Q: A tyrosine sits among leucines and alanines on the strands of this target. What protein is it part of?

A: A Cupin 2 conserved barrel domain-containing protein from Kitasatospora, paired here with a 67-residue minibinder. All the structures and outcomes are computed predictions, with nothing measured in a lab.

Q: The target sequence is: MIVTTASAAAMTVVGPGSERTRVSCLARRDLVTADCESFEHLRLSPGGTHHRAGRPETEAAWYVLRGPVVAEQRPGRAQYLADAGDLLLVPASQNLDLTAGPLGAELLCLTLGAAPAPHRRPLPRRRTRP

The binder starts as: GRVRLTARKRPNLSPSMFALEVAIRYLAVYYENGSRRSDEAIFAEALEVYREVRRSGAPEVTVDIDV

Modelled complex:
Amino acid sequence: MIVTTASAAAMTVVGPGSERTRVSCLARRDLVTADCESFEHLRLSPGGTHHRAGRPETEAAWYVLRGPVVAEQRPGRAQYLADAGDLLLVPASQNLDLTAGPLGAELLCLTLGAAPAPHRRPLPRRRTRP
Amino acid sequence: GRVRLTARKRPNLSPSMFALEVAIRYLAVYYENGSRRSDEAIFAEALEVYREVRRSGAPEVTVDIDV
């Protein structure tokens, strides 16, 4: 049984200028190369904004618990009006901007490394015999 | 309760993106149903789902979730 203290230990307020975004890191696990395996809960105040920079080899999924929220991909400027139950899949290196509607918004974010690393087979011995 | 999560891989989704979709939907089921389980335990289970979906390469997944 894995007992977590993540919800008690990890509260991060992140906001480049809005400061009305509450980010709670619910769980985190180290990876060999990425160090960025996390599950976060975000609460945006009315009209609140949140920016998430894309990272190499890191993919993210965003799930809207309560909307509406405007999601804007950068580069490319694709926009999507998301509401409760909608899912946003963000490829590696893609920036995402979120803007909450007049009642705020609430989201979950899962961030994982994109590299194909089978955790069940940590040592491919036959490949390491040069 | 029981919740059935079904997901089908869309064309042009990478195996990792599909696995990520299944994992976040798994987490969302727990979160929306008010689970009394710890966030870390639910996260660990979602990571196992991610690994299995990614490893299998299955184009369609059904997971029964006991909430």

How do they meet?

A: The binder's first helix lays Met17, Leu20, Ile24, Leu27 and Tyr31 across the strands. Its Glu32 hydrogen-bonds to that tyrosine, target Tyr63, and its Ser16 to target Glu59. The second helix adds Phe43, Leu47, Tyr50 and Arg54. This is the initial working design, and each candidate is built from and compared with the working design of the moment.

Q: So if I introduce Met17→Trp and Arg54→Trp, does predicted binding go down?

A: Yes, it drops sharply. Trp17 keeps methionine's neighbours and hydrogen-bonds to target Glu59, but binder Ser16 loses its own bond there. Trp54 rests against target Ala115 and Pro116, giving up arginine's backbone hydrogen bonds. Either bulky ring could be responsible.

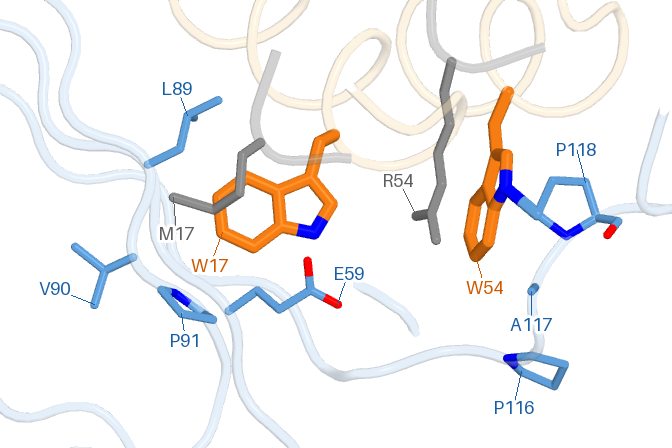
Met17→Trp and Arg54→Trp near target Glu59, Leu89 and Pro116, with old side chains gray, new ones orange and target residues blue. These views use one predicted model apiece and draw its polar contacts as dashes; the text counts only contacts that most of the models share.

Q: Are Leu20→Arg and Tyr30→Gly expected to increase affinity?

A: No, a large decrease is expected. Arg20 forms a salt bridge with target Glu59 but loses leucine's contacts with Ala60, Ala61 and Leu110, and the binder shifts. Charge seems a poor trade for that nonpolar fit. Position 30 has no consistent target contact, though glycine may weaken the helix.

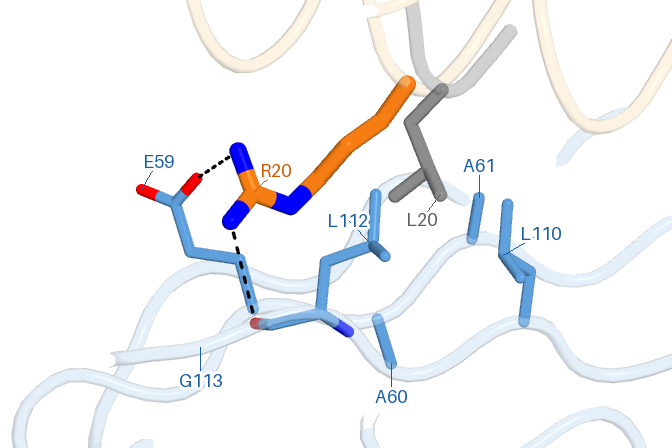
Leu20→Arg beside target Glu59, Ala61, Leu110 and Leu112.

Q: Is the candidate with Glu21→His and Ala23→Leu a stronger or weaker binder than the working design?

A: Much weaker, by prediction. Glu21 normally lies against target Leu87 and Leu89, while Ala23 only grazes target Leu110. The candidate cannot be placed reliably, so its contacts offer no explanation.

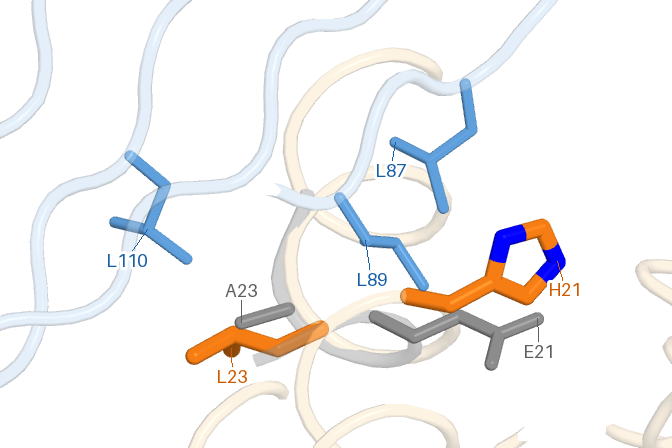
Glu21→His and Ala23→Leu with target Leu87, Leu89 and Leu110.

Q: Might Glu21→Lys with Ala28→Glu be expected to bind more poorly?

A: Yes, far poorer binding is expected, with no dependable bound arrangement. One replacement reverses a charge beside target Leu87 and Leu89. The other puts an acid where a small methyl group meets target Tyr63, which could crowd the ring.

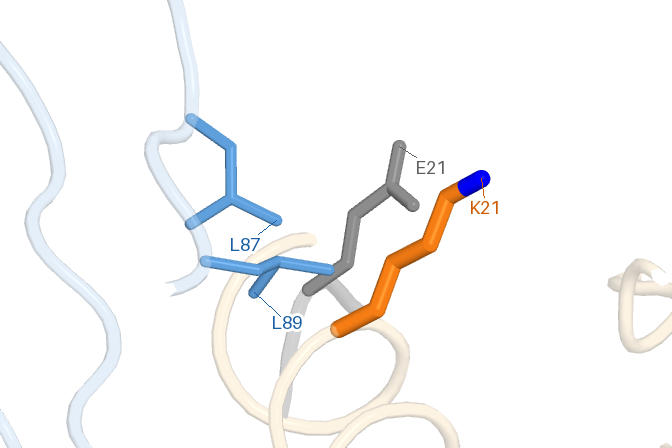
Glu21→Lys next to target Leu87 and Leu89.

Q: If I introduce Leu20→Arg with Ile24→Met, does modelled binding go down?

A: Yes, steeply. Met24 keeps isoleucine's partners and adds target Leu108 and Cys109, but Arg20 again trades nonpolar contacts for the salt bridge to target Glu59, and the binder shifts again. That repetition makes arginine the likelier cause.

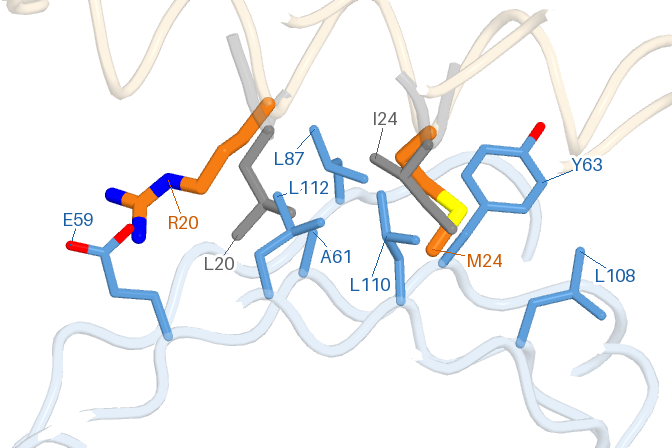
Ile24→Met and Leu20→Arg among target Glu59, Tyr63 and Leu110.

Q: Should Glu21→Met and Leu27→Met raise the affinity?

A: No, a large fall is predicted. Met21 still meets target Leu87 and Leu89, and Met27 still meets target Phe39 and Leu110. With the same partners retained, the contacts don't explain the loss.

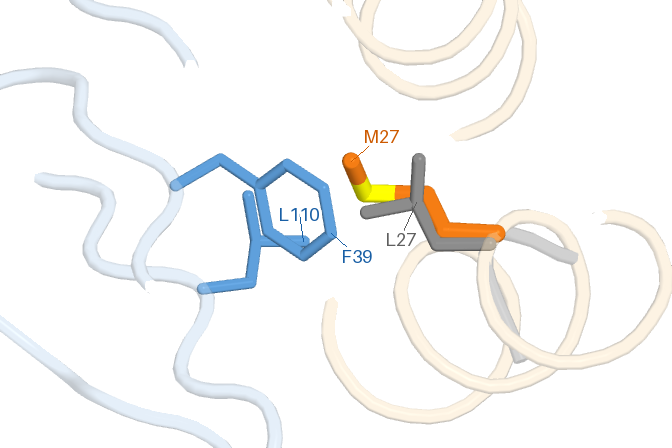
Leu27→Met beside target Phe39 and Leu110.

Q: Do Leu13→Pro and Phe43→Pro make a stronger or weaker binder?

A: A far weaker one is predicted, and its placement is uncertain. Leu13, in a loop, touches target Leu89, while Phe43 spans target Ala27, Arg28, Arg29, Ser38, Phe39 and Leu110. Proline removes that broad ring and, lacking a backbone amide hydrogen, may distort the second helix. The loop change could also contribute.

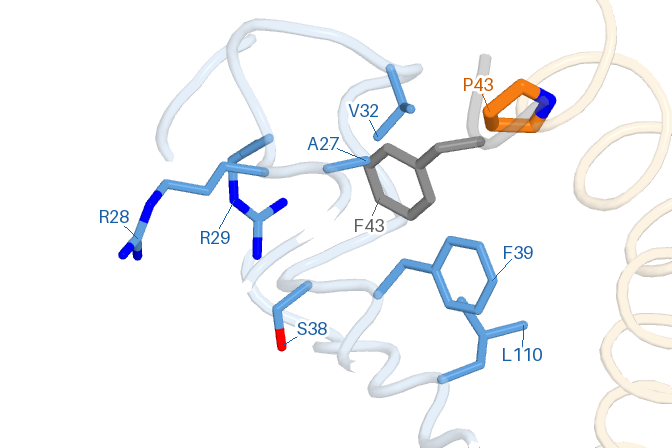
Phe43→Pro with target Ala27, Arg28, Phe39 and Leu110.

Q: Might the candidate with Ala44→Asp and Arg51→Asp bind more poorly?

A: No, it is expected to bind better, and it becomes the working design. Neither old residue has a lasting target contact, nor does Asp44, and Asp51 just brushes target Ala117. Binder Glu32 also gains target Leu65. The added negative charge may suit the target loop carrying Arg120, though neither replacement can be credited alone.

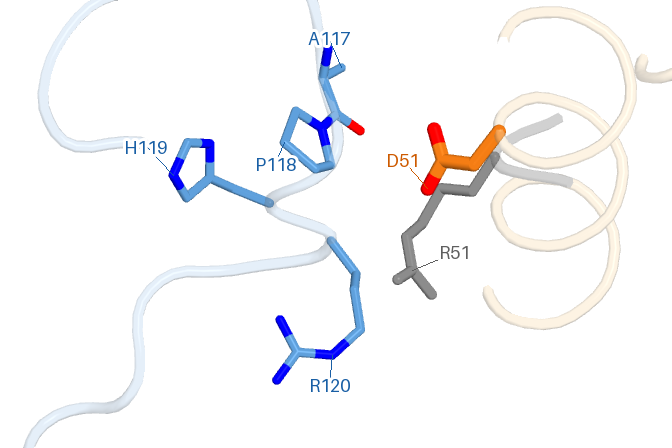
Arg51→Asp near target Ala117, Pro118, His119 and Arg120.

Q: So if I add Ile24→Tyr and Glu40→Arg to that, does predicted binding go down?

A: Yes, a long way, and no trustworthy complex emerges. Ile24 nestles among target Ala61, Trp62, Tyr63, Leu87, Cys109 and Leu110, where a rigid ring may not fit. Glu40 only skims target Leu26 and Ala27, but its charge reversal could matter too.

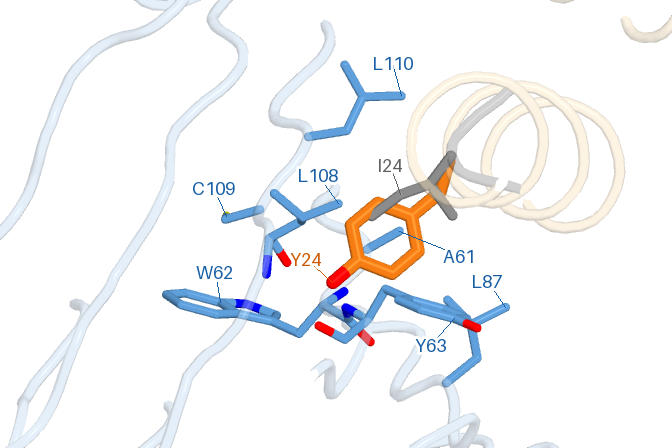
Ile24→Tyr, overlaid on the earlier design's pose, among target Ala61, Tyr63, Leu87 and Leu110.

Q: Are Leu47→Gln and Arg54→Ile expected to increase affinity?

A: No, a large decrease is expected. Leu47 lies against target Arg29 and Leu112, whereas polar Gln47 hydrogen-bonds to the backbone of target Cys36. Ile54 loses arginine's hold on the target loop, the binder shifts, and its Tyr50 loses the bond to target Gly113. Leucine may help keep this helix seated.

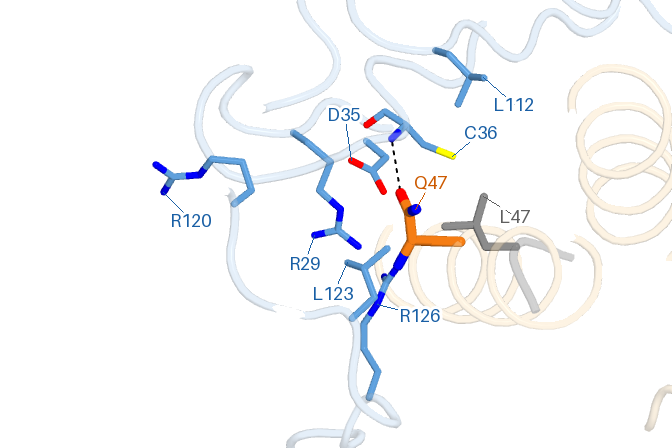
Leu47→Gln with target Arg29, Cys36 and Leu112.

Q: Is the candidate with Leu20→Tyr and Leu47→Glu stronger or weaker?

A: Much weaker in the prediction, which settles on no reliable placement. Both leucines touch target Leu112. A larger ring at one position and a charge at the other plausibly disrupt that shared nonpolar patch.

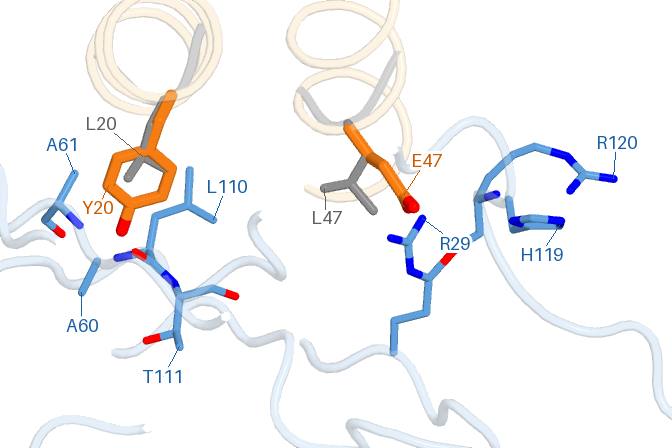
Leu20→Tyr and Leu47→Glu, overlaid on the earlier design's pose, near target Arg29, Ala61 and Leu110.

Q: Might Glu21→Ile with Phe43→Val be expected to bind more poorly?

A: Yes, much poorer binding is expected. Ile21 retains target Leu87 and Leu89, but Val43 reaches only target Val32 and Phe39. The binder moves, and its Ile24 loses target Trp62 and Tyr63. Valine is probably too small to stand in for the ring.

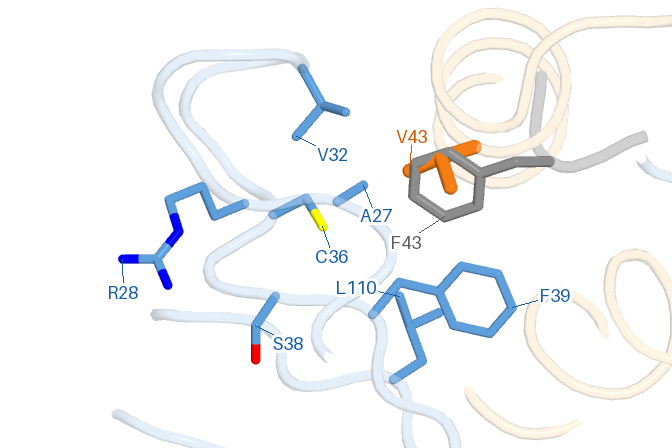
Phe43→Val near target Ala27, Val32, Phe39 and Leu110.

Q: If I introduce Ile24→Met and Phe43→Tyr, does computed binding go down?

A: No, it holds about steady, and the working design stays as it is. Tyr43 keeps phenylalanine's partners. Met24 exchanges target Trp62 and Cys109 for Leu108 while keeping the rest. Preserving an aromatic ring and a nonpolar chain appears to preserve the fit.

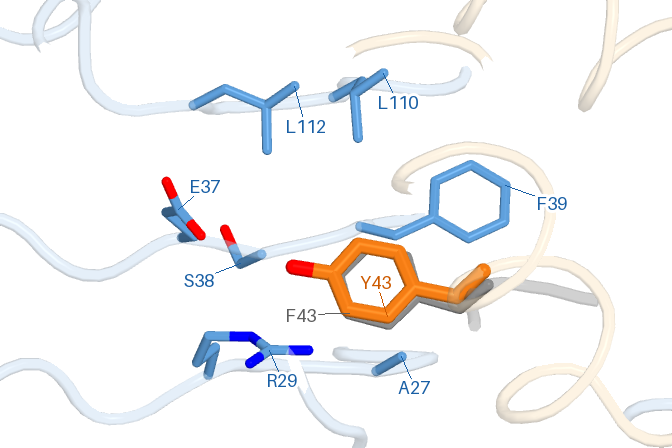
Phe43→Tyr beside target Ala27, Ser38, Phe39 and Leu110.

Q: Would Asn12→Phe and Arg54→Asn be expected to increase affinity?

A: No, little change is expected, and neither is kept. Phe12 gains a contact with target Ile2, while Asn54 loses the backbone bonds to target Ala114 and Ala115. Either those bonds are dispensable or the new contact offsets their loss.

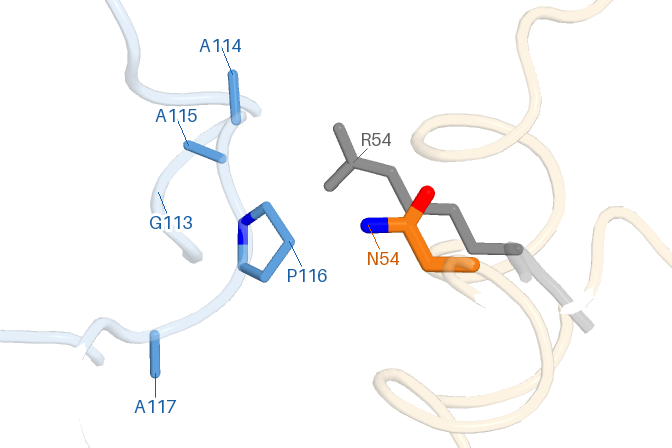
Arg54→Asn alongside target Ala114, Ala115 and Pro116.

Q: With Ala23→Ser and Asp39→His, is the binder stronger or weaker?

A: Far weaker, as modelled, with no convincing position on the target. Ala23 sits at the edge of target Leu110, and Asp39 against target Leu26. Serine is more polar than alanine and less favourable in helices, and histidine adds bulk, but the cause remains unclear.

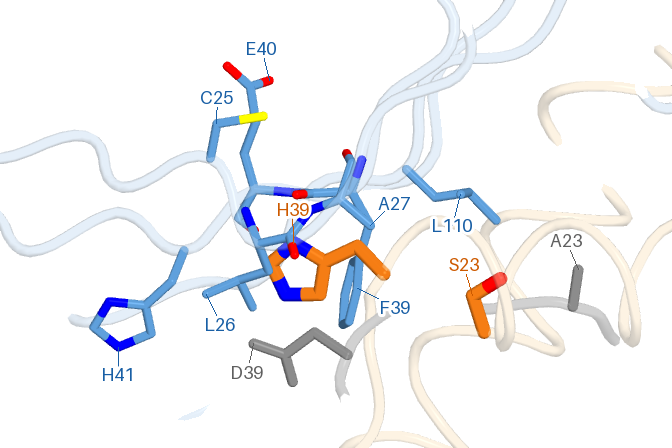
Asp39→His and Ala23→Ser, overlaid on the earlier design's pose, near target Leu26, Phe39 and Leu110.

Q: Might Leu13→Glu with Met17→Leu bind more poorly?

A: No, predicted binding is similar, and the pair is not carried forward. Glu13 still touches target Leu89. Leu17 keeps target Glu59 and Leu89 and swaps Val90 for Pro91, so it covers much the same surface.

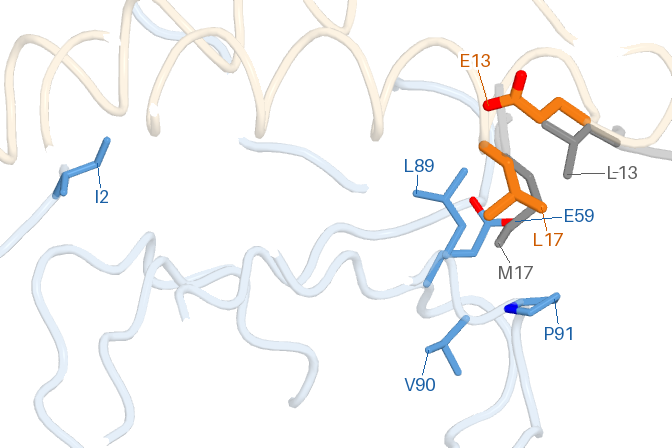
Met17→Leu and Leu13→Glu with target Glu59, Leu89 and Pro91.

Q: So if I introduce Glu32→Ala and Asp51→Leu, does predicted binding go down?

A: Yes, it falls heavily. Ala32 loses glutamate's hydrogen bond to target Tyr63 and its contact with Leu65. Leu51 grazes target Arg120 with no charge to complement it. Losing either acid could account for the drop.

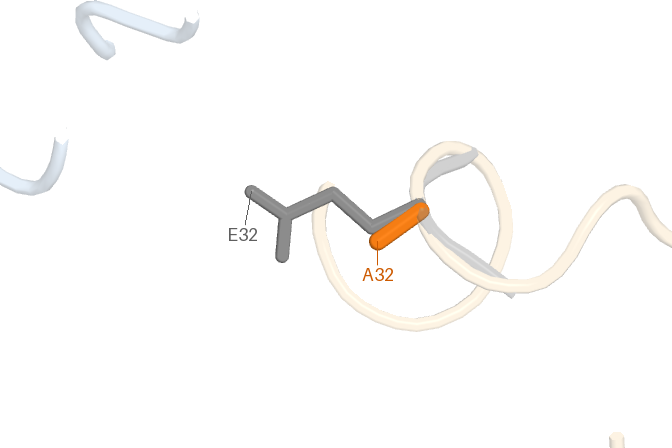
Glu32→Ala, with the old binder overlaid on the new pose and no target residue close enough to draw.

Q: Are Met17→Leu and Asp39→Met expected to increase affinity?

A: Yes, an increase is expected, and both enter the working design. Leu17 touches target Glu59 and Pro91, giving up Leu89 and Val90. Met39 keeps target Leu26 and also reaches Phe39, while binder Asp44 gains target Leu123. Methionine plausibly suits its nonpolar neighbours better than aspartate does. Leu17 also appears in a neutral pair, which hints at Met39 without isolating it.

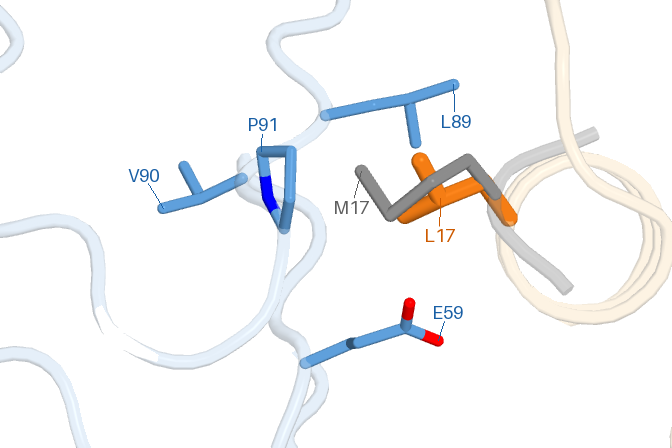
Met17→Leu near target Glu59, Leu89, Val90 and Pro91.

Q: Is the candidate with Ser14→Arg and Ile24→Trp stronger or weaker than that design?

A: Much weaker by prediction, and how it would sit is unresolved. Ser14 has only a glancing contact with target Glu59, whereas Ile24 is surrounded by target residues. Tryptophan, like tyrosine, may be too bulky there, though Arg14 cannot be cleared.

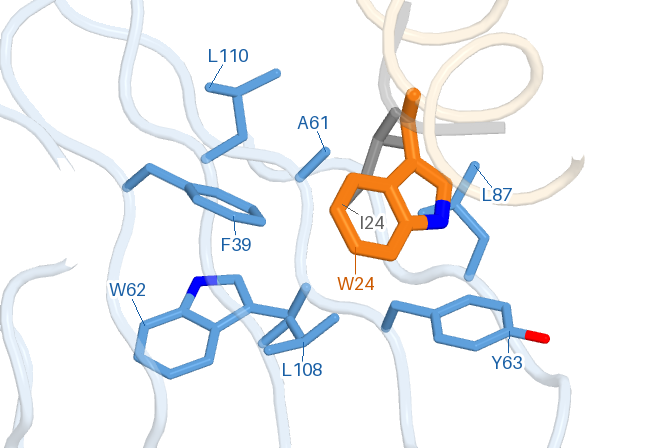
Ile24→Trp among target Ala61, Trp62, Tyr63, Leu87 and Leu110.

Q: Which design comes out best overall?

A: The one carrying Met17→Leu, Asp39→Met, Ala44→Asp and Arg51→Asp. It is predicted to bind far better than the start, with a confidently modelled interface in which Asp51 forms a salt bridge with target Arg120. Its sequence is: GRVRLTARKRPNLSPSLFALEVAIRYLAVYYENGSRRSMEAIFDEALEVYDEVRRSGAPEVTVDIDV

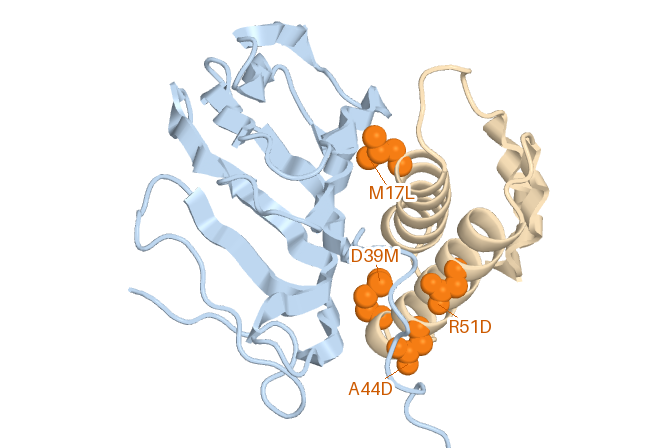
The whole final complex, with the target pale blue, the binder pale orange and side chains that differ from the start as orange spheres.

Q: What does this target want from a binder?

A: The predictions favour a closely fitted nonpolar centre. Binder Leu20 and Ile24 cover the strands around target Ala61 and Leu110, Phe43 spreads over target Ala27 and Phe39, and Leu47 meets target Leu112. Binder Leu27, Tyr31 and Tyr50 extend that surface. Methionine at 24 with tyrosine at 43 is tolerated.

Around this centre, they favour leucine at 17 with methionine at 39, aspartates at 44 and 51 near the target's Arg120 loop, and Glu32 bonded to target Tyr63. Binder positions 12, 13 and 54 accept some changes.

They disfavour candidates with arginine or tyrosine at 20, large rings at 24, valine or proline at 43, or polar side chains at 47. Because the replacements all come in pairs, these single-position preferences are inferences. A new hydrogen bond or salt bridge does not guarantee better predicted binding, especially when it costs the nonpolar fit.